Antibody variants against a bacterial DUF433 domain-containing protein

The surface that this antibody Fv covered on its target, a bacterial DUF433 domain-containing protein, consisted of a short helix, the loops on either side and the edge of a neighbouring helix. All structures and binding effects described here were inferred by computation, not observed in experiments.

Target sequence: MHQRISIDPEVCHGQACIKGKRIPVHQIVSMLANGDTIDTLLEAYPTIDRKDIFACLDYAATLAEEQVTPIEP

Starting antibody: VH: QVQLVQSGAEVKKPGSSVKVSCKASGYSRSDTLIHWVRQAPGQGLEWIGWIIFNSGITEYNEKFKGKATITADESTNTAYMELSSLRSEDTAVYYCARREFRKGQSYWGQGTLVTVSS VL: DIQMTQSPSTLSASVGDRVTITCRSSQSLESDNGDNLLEWYQQKPGKAPKLLIYKADNLASGVPARFSGSGSGTEFTLTISSLQPDDFATYYCFQIAEFPFTFGQGTKVEVK

Predicted starting complex, target first:
């Protein structure tokens, strides 16, 4: 588990989130995929930093590499 | 220099709608945020919401959901805010603003007065 | 919602006075990296607000050095060290730590 990412049944419906921020990893990744810049995301969410955004990407990259390792609820 | 130029003042009747525009220039980038803020006559400032130009993603103050609809046209670098079902208490100056909080930069439009009267 | 309370609501002062305006938040505005997510704005009648202070204590570009910000957590102060004629205006604090972003009610600084 990335140190900046958490999975908690009581937070974001159990989805992976930026730790302590209630912002889902999938939301950050989706915004980047839609062409939003990192600087724009940082202005949209003043409580996060670039390391949080890179943690979301690292988490997604780990899932893509692991292929046969399902994410447990 | 970054400039935000808003559409002109509007006088509207109760029950109608209005669409205020905010054209960004100077920077020519459309991948940033535009905030909307209102100020009723003699009153303080209230944050309405923001929009990300390129993707159209928005965040609203719950107080203004159902009243305000924020949109953007990245091809013209213009943000819009539509106010629906206008009432006299919607009379205010409406500002758009671009902020770069980490750099201590804040750019505001000149404001658009919307007056709702019969 | 984070409530932002300014004091005083109105302040009468003379040119040369030291002016202090306080802003209190209902929750801490401090981020994990230690930044206080609080800004100060100046507004004159008929004009858009102008940024004075960001991150509680950083002076914005082009703002005179007589302006300063201080505080952390839930209590913040804007200080004008020697009031000038151009400083008679209304001042707002603004928090960006939690949606919805909220302003204080404003402090009007007027001539005594």
């Amino acid at each position: 588990m990335h140190q900046r990412i958490s999975i908690d049944p009581e937070v974001c419906h159990g989805q992976a989130c930026i730790k302590g921020k209630r912002i889902p990893v999938h939301q950050i990744v989706s915004m980047l995929a839609n062409g939003d810049t990192i600087d724009t995301l940082l202005e949209a969410y003043p409580t996060i930093d670039r390391k949080d955004i890179f943690a979301c990407l690292d988490y997604a990259a780990t899932l893509a590499e692991e292929q046969v390792t399902p994410i447990e609820p | 220099q970054v400039q935000l130029v808003q559409s002109g003042a509007e006088v509207k009747k109760p029950g109608s709608s209005v669409k205020v525009s905010c054209k960004a220039s100077g920077y020519s980038r459309s991948d940033t945020l535009i905030h909307w803020v209102r100020q009723a006559p003699g009153q303080g400032l209230e944050w309405i919401g923001w929009i990300i130009f390129n993707s159209g993603i928005t965040e609203y103050n719950e107080k203004f959901k159902g009243k305000a609809t924020i949109t953007a046209d990245e091809s013209t670098n213009t943000a819009y805010m539509e106010l629906s079902s206008l009432r006299s208490e919607d009379t205010a100056v409406y500002y758009c603003a671009r902020r770069e909080f980490r750099k201590g930069q804040s750019y505001w439009g000149q404001g658009t007065l919307v007056t709702v009267s019969s | 919602d984070i409530q932002m309370t300014q004091s005083p609501s109105t302040l009468s002062a003379s040119v040369g006075d030291r002016v202090t305006i306080t802003c209190r938040s209902s929750q801490s505005l401090e981020s994990d990296n230690g930044d206080n997510l609080l800004e100060w704005y100046q507004q004159k009648p008929g004009k858009a607000p102008k940024l004075l202070i960001y991150k509680a204590d950083n002076l914005a570009s082009g703002v005179p050095a007589r302006f300063s910000g201080s505080g952390s957590g839930t209590e913040f102060t804007l200080t004008i060290s020697s009031l000038q004629p151009d400083d008679f205006a209304t001042y707002y604090c603004f928090q960006i730590a939690e949606f919805p972003f909220t302003f204080g009610q404003g402090t009007k600084v007027e001539v005594k």

HC and LC mark residues of the antibody's heavy and light chains, numbered sequentially along each chain. Each candidate was compared with the parent sequence, the best design at that point.

The first candidate had leucine in place of HC Asn54, a CDR-H2 residue that only grazed target Asn34, Gly35 and Asp36. The prediction read as probably no real difference in affinity, and the parent sequence was kept. Leucine settled against target Gly35, and HC Trp50 gained a hydrogen bond to the target Ala44 backbone, but apparently neither added much.

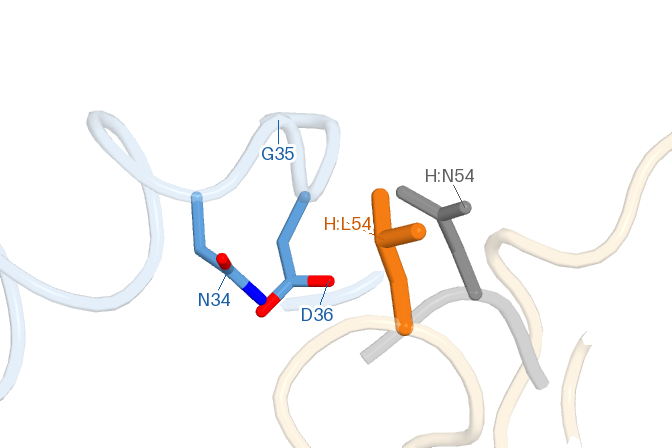
Leucine (orange) in place of HC Asn54 (gray), with target Asn34, Gly35 and Asp36 in blue. Throughout, dashed lines are the polar contacts of just the one model drawn; the text follows the consensus of the predictions, so the two can differ.

Next came glutamate in place of HC Ser55, which hydrogen-bonded from CDR-H2 to target Asp36. Predicted binding after the swap was worse than that of the parent sequence. Glutamate lay against target Asn34 without bonding to Asp36, and HC Arg102 lost its bonds to the target Leu42 and Pro46 backbones, though other contacts formed. An acid probably made a poor neighbour for Asp36.

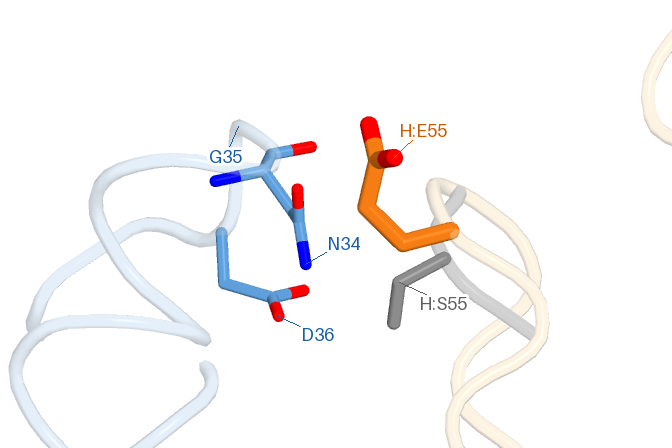
Glutamate in place of HC Ser55, with target Asn34, Gly35 and Asp36.

Glutamine was tried in place of HC Leu33, a CDR-H1 residue resting on Glu43 and Ala44 of the target helix. This variant showed far poorer predicted binding. It could not be placed reliably on the target, leaving no contacts to interpret. A polar amide may have been ill suited to covering the alanine's methyl group.

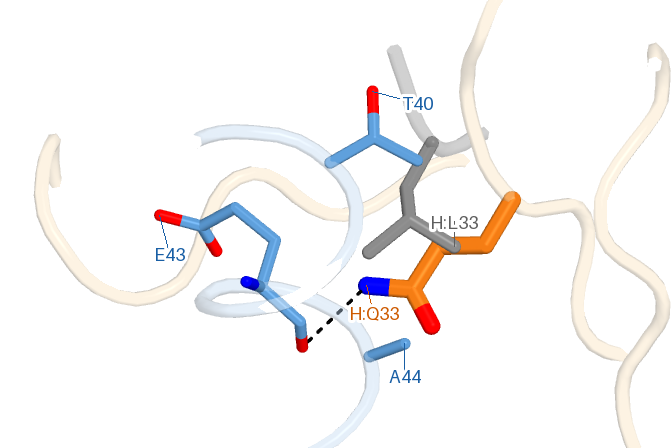
Glutamine in place of HC Leu33, with target Thr40, Glu43 and Ala44.

Another candidate put leucine in place of HC Ser55, the hydrogen-bond partner of target Asp36. It showed greatly reduced binding to the target in the model. Leucine found no lasting contact, the antibody shifted, and HC Asp31 stopped packing against target Thr37. A bulky hydrocarbon presumably could not stand in for a small hydroxyl beside a carboxylate.

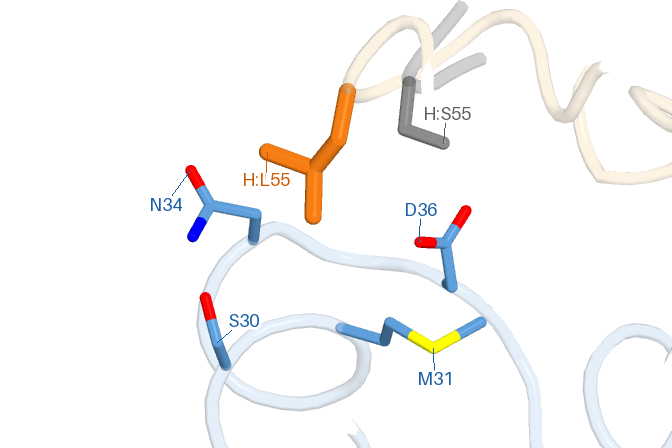
Leucine in place of HC Ser55, with target Ser30, Met31, Asn34 and Asp36.

Isoleucine then went in place of HC Phe53, a CDR-H2 residue with no consistent target contact. Relative to the parent sequence, the swap strengthened the predicted association, and it was carried forward. Isoleucine made no consistent contact either, although HC Trp50 gained a hydrogen bond to the target Ala44 backbone. That bond had also appeared with HC Leu54 without benefit, so the contacts did not explain the gain. An effect on loop shape was one possibility.

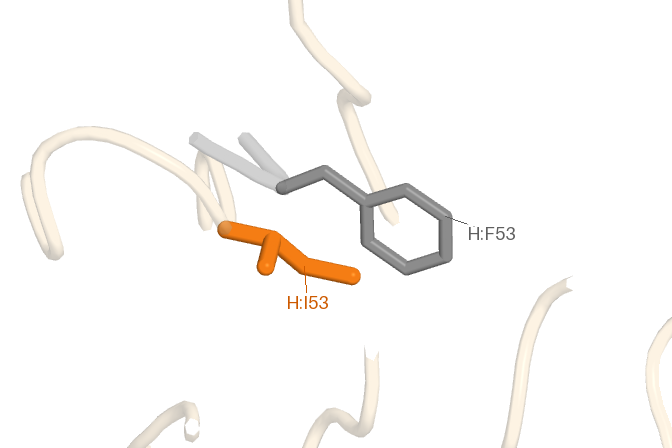
Isoleucine in place of HC Phe53, with no target residue near enough to show.

On this new parent sequence, isoleucine was tried in place of HC Trp50, whose CDR-H2 ring lay against target Ala44 and Tyr45 and bonded to the Ala44 backbone. With this swap, computed affinity fell sharply. Isoleucine merely brushed Ala44, probably because it lacked the reach of the indole, and it had no side-chain donor for the bond.

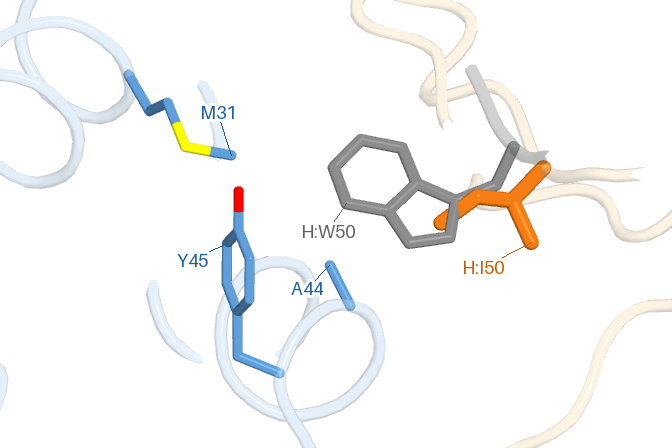
Isoleucine in place of HC Trp50, with target Met31, Ala44 and Tyr45.

The next candidate had asparagine in place of HC Ser55, which now touched target Asn34 as well as bonding to Asp36. The prediction read as a large loss in affinity. Asparagine still bonded to Asp36, but the Asn34 contact was gone. That hardly explained so large a loss, though it suggested that serine's small size mattered along with its polarity.

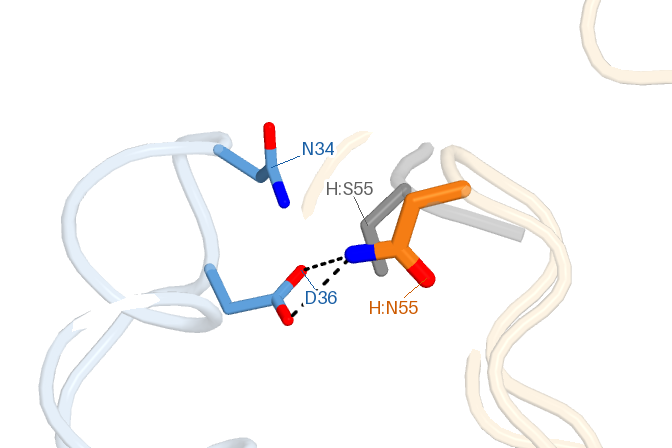
Asparagine in place of HC Ser55, with target Asn34 and Asp36.

Proline was put in place of HC Leu33, which still rested on target Glu43 and Ala44. Modelled binding afterwards was far worse than that of the parent sequence. No dependable bound arrangement emerged. Proline may have both removed leucine's reach and distorted the CDR-H1 backbone.

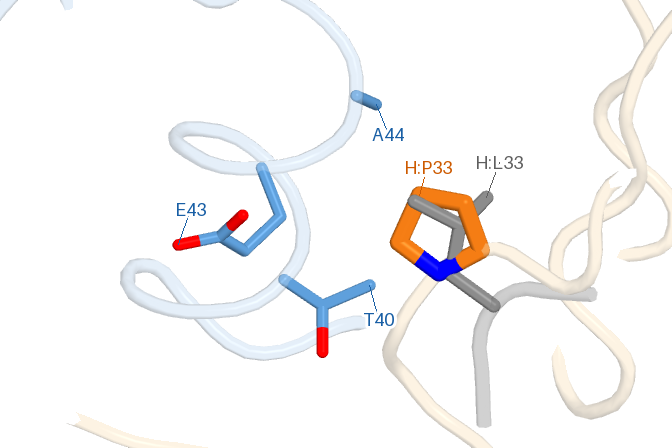
Proline in place of HC Leu33, overlaid on the parent's pose, with target Thr40, Glu43 and Ala44.

In CDR-L1, glutamine went in place of LC Leu37, which sat against target Pro46. The variant showed much poorer computed binding. Glutamine traded that packing for a hydrogen bond to the Pro46 backbone. Meanwhile, HC Arg102 lost its bonds to the target Leu42 and Pro46 backbones, and HC Asp31 its packing against target Thr37. The amide probably gave the proline ring poor cover and may have competed with the arginine.

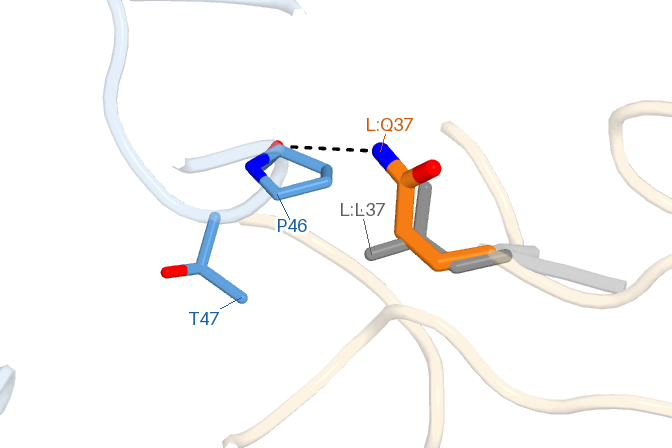
Glutamine in place of LC Leu37, with target Pro46 and Thr47.

Glycine was tried in place of HC Asp31 in CDR-H1. The aspartate touched target Asp36, Thr37 and Thr40, hydrogen-bonding to both threonines while sitting near the like charge of Asp36. The variant showed reduced binding to the target in the prediction. Glycine offered only a bond from its backbone to Thr40, so the lost contacts seemingly outweighed any relief from repulsion.

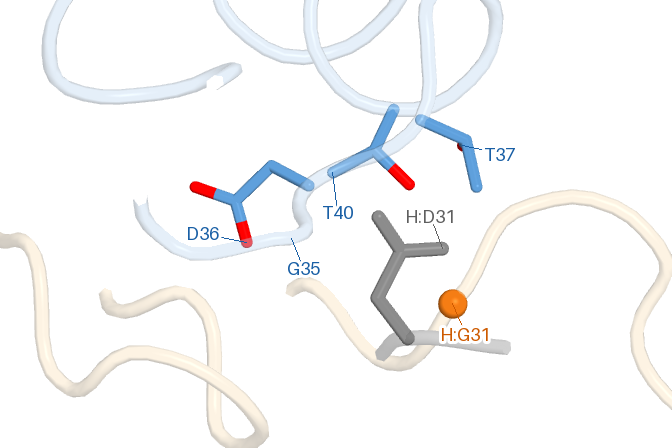
Glycine in place of HC Asp31, with target Gly35, Asp36, Thr37 and Thr40.

Another candidate had tyrosine in place of LC Phe101, a CDR-L3 ring lying against target Pro46. Relative to the parent sequence, this weakened the modelled association. Tyrosine kept the Pro46 contact and bonded to the target Ala44 backbone, while HC Trp50 lost its own bond there. The added hydroxyl appeared to displace an existing donor.

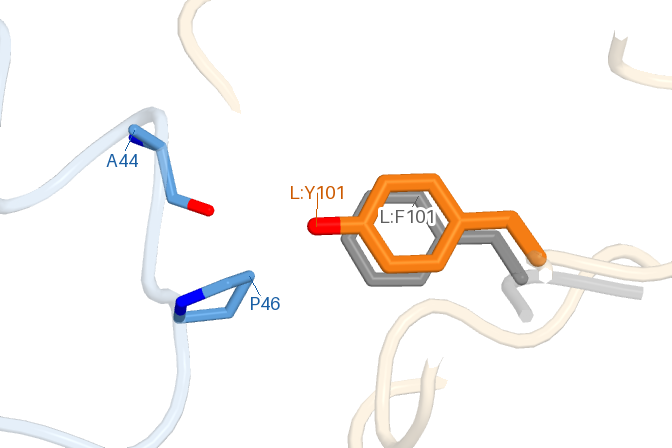
Tyrosine in place of LC Phe101, with target Ala44 and Pro46.

Proline then went in place of HC Asn54, which at this stage only skimmed target Asp36. With this swap, predicted affinity rose, and the candidate became the parent sequence. Proline nestled against target Gly35. HC Arg29 gained a hydrogen bond to target Thr40, HC Ile52 reached target Met31, and the HC Ser55 backbone bonded to target Asp36. Since leucine had also met Gly35 without benefit, the likelier cause was that proline held CDR-H2 in a better-fitting shape.

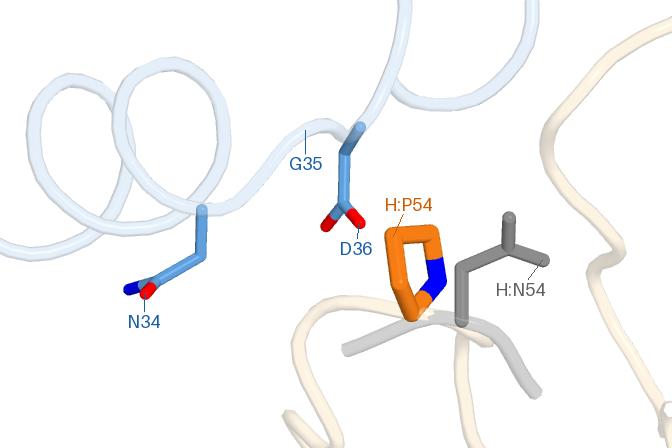
Proline in place of HC Asn54, with target Asn34, Gly35 and Asp36.

Tyrosine was tried in place of HC Leu33, again in contact with target Glu43 and Ala44. The calculation pointed to a large loss in affinity. Tyrosine touched both and added target Thr40, while HC Ile52 left Thr40 for Ala44. HC Pro54 also reached target Asp36, and HC Ile57 target Gln27. Despite the added contacts, the large ring probably crowded its neighbours into a poorer fit.

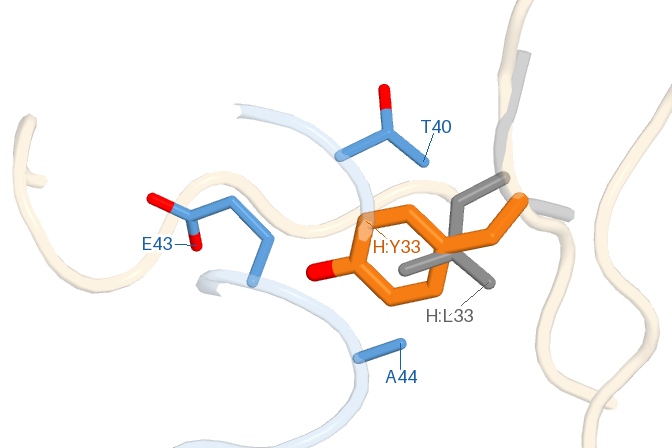
Tyrosine in place of HC Leu33, with target Thr40, Glu43 and Ala44.

Histidine went in place of LC Asn33, a CDR-L1 residue with no persistent hold on the target. Predicted binding was on par with that of the parent sequence, so the swap was not kept. Histidine reached target Asp49, a contact that was perhaps too peripheral to matter.

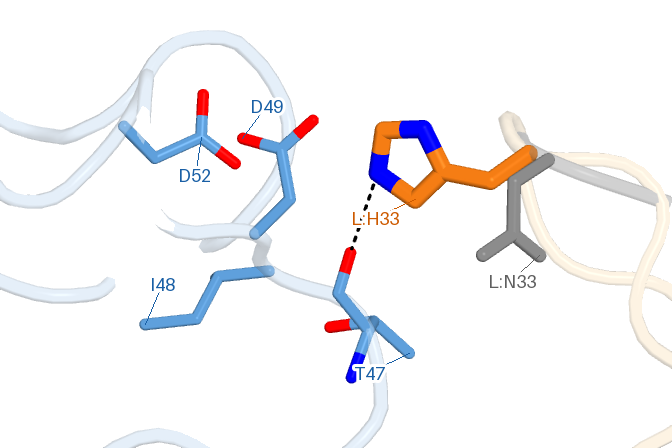
Histidine in place of LC Asn33, with target Thr47, Ile48, Asp49 and Asp52.

Serine was put in place of HC Asp31, which touched target Asp36, Thr37 and Thr40 and bonded to both threonines. The variant showed essentially unchanged computed binding, and the parent sequence stood. Serine touched Asp36 and Thr40 and bonded to Thr40 and the Thr37 backbone, although HC Arg29 lost its Thr40 bond. Set beside glycine, this suggested that a small hydrogen-bonding side chain mattered more here than charge.

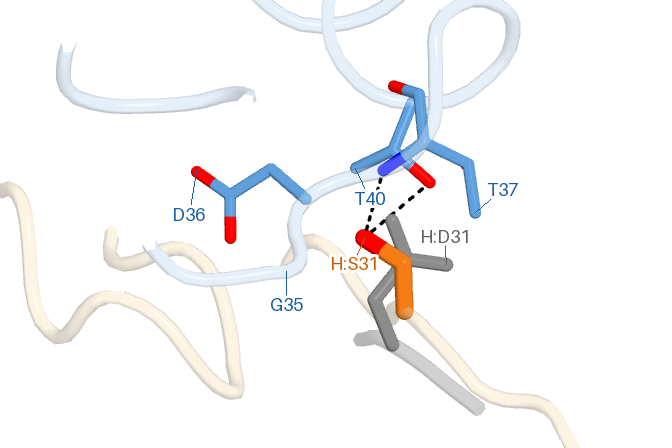
Serine in place of HC Asp31, with target Gly35, Asp36, Thr37 and Thr40.

The best design overall carried isoleucine in place of HC Phe53 and proline in place of HC Asn54. It was predicted to bind far better than the starting antibody, and its interface was modelled with confidence.

Final antibody: VH: QVQLVQSGAEVKKPGSSVKVSCKASGYSRSDTLIHWVRQAPGQGLEWIGWIIIPSGITEYNEKFKGKATITADESTNTAYMELSSLRSEDTAVYYCARREFRKGQSYWGQGTLVTVSS VL: DIQMTQSPSTLSASVGDRVTITCRSSQSLESDNGDNLLEWYQQKPGKAPKLLIYKADNLASGVPARFSGSGSGTEFTLTISSLQPDDFATYYCFQIAEFPFTFGQGTKVEVK

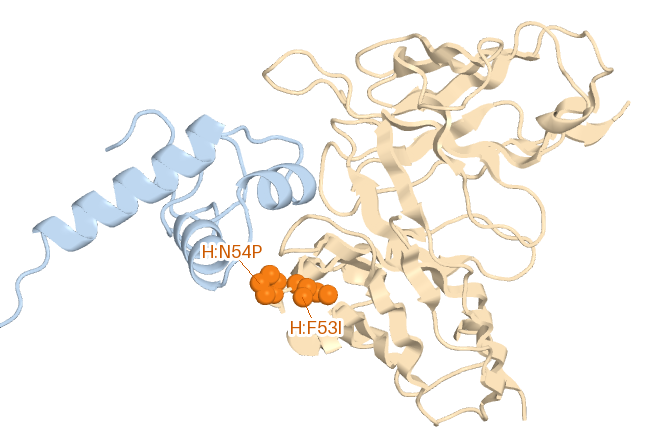
The whole final complex, with the target in pale blue, the antibody in pale orange, and HC Ile53 and HC Pro54 as orange spheres.

The predictions favored close, mostly nonpolar cover over target Glu43 through Pro46. That meant leucine at HC 33, where polar, backbone-constraining and aromatic replacements all fared badly, along with tryptophan at HC 50, leucine at LC 37 and phenylalanine at LC 101. LC Ile96, LC Phe99 and HC Phe101 completed this cover, HC Arg102 bonded to the target backbone, and LC Asp32 formed a salt bridge with target Lys21, though these positions were never varied.

Along the more polar stretch from target Asn34 to Thr40, the predictions favored small hydrogen-bonding side chains: serine at HC 55, and aspartate or serine at HC 31. The gains came from isoleucine at HC 53 and proline at HC 54, loop positions that began with little or no target contact and may have acted through CDR-H2 shape. The changes to avoid, by the same predictions, were larger side chains at HC 55, glycine at HC 31, a smaller residue at HC 50, and new donors near target Ala44 and Pro46, whose backbones already had partners.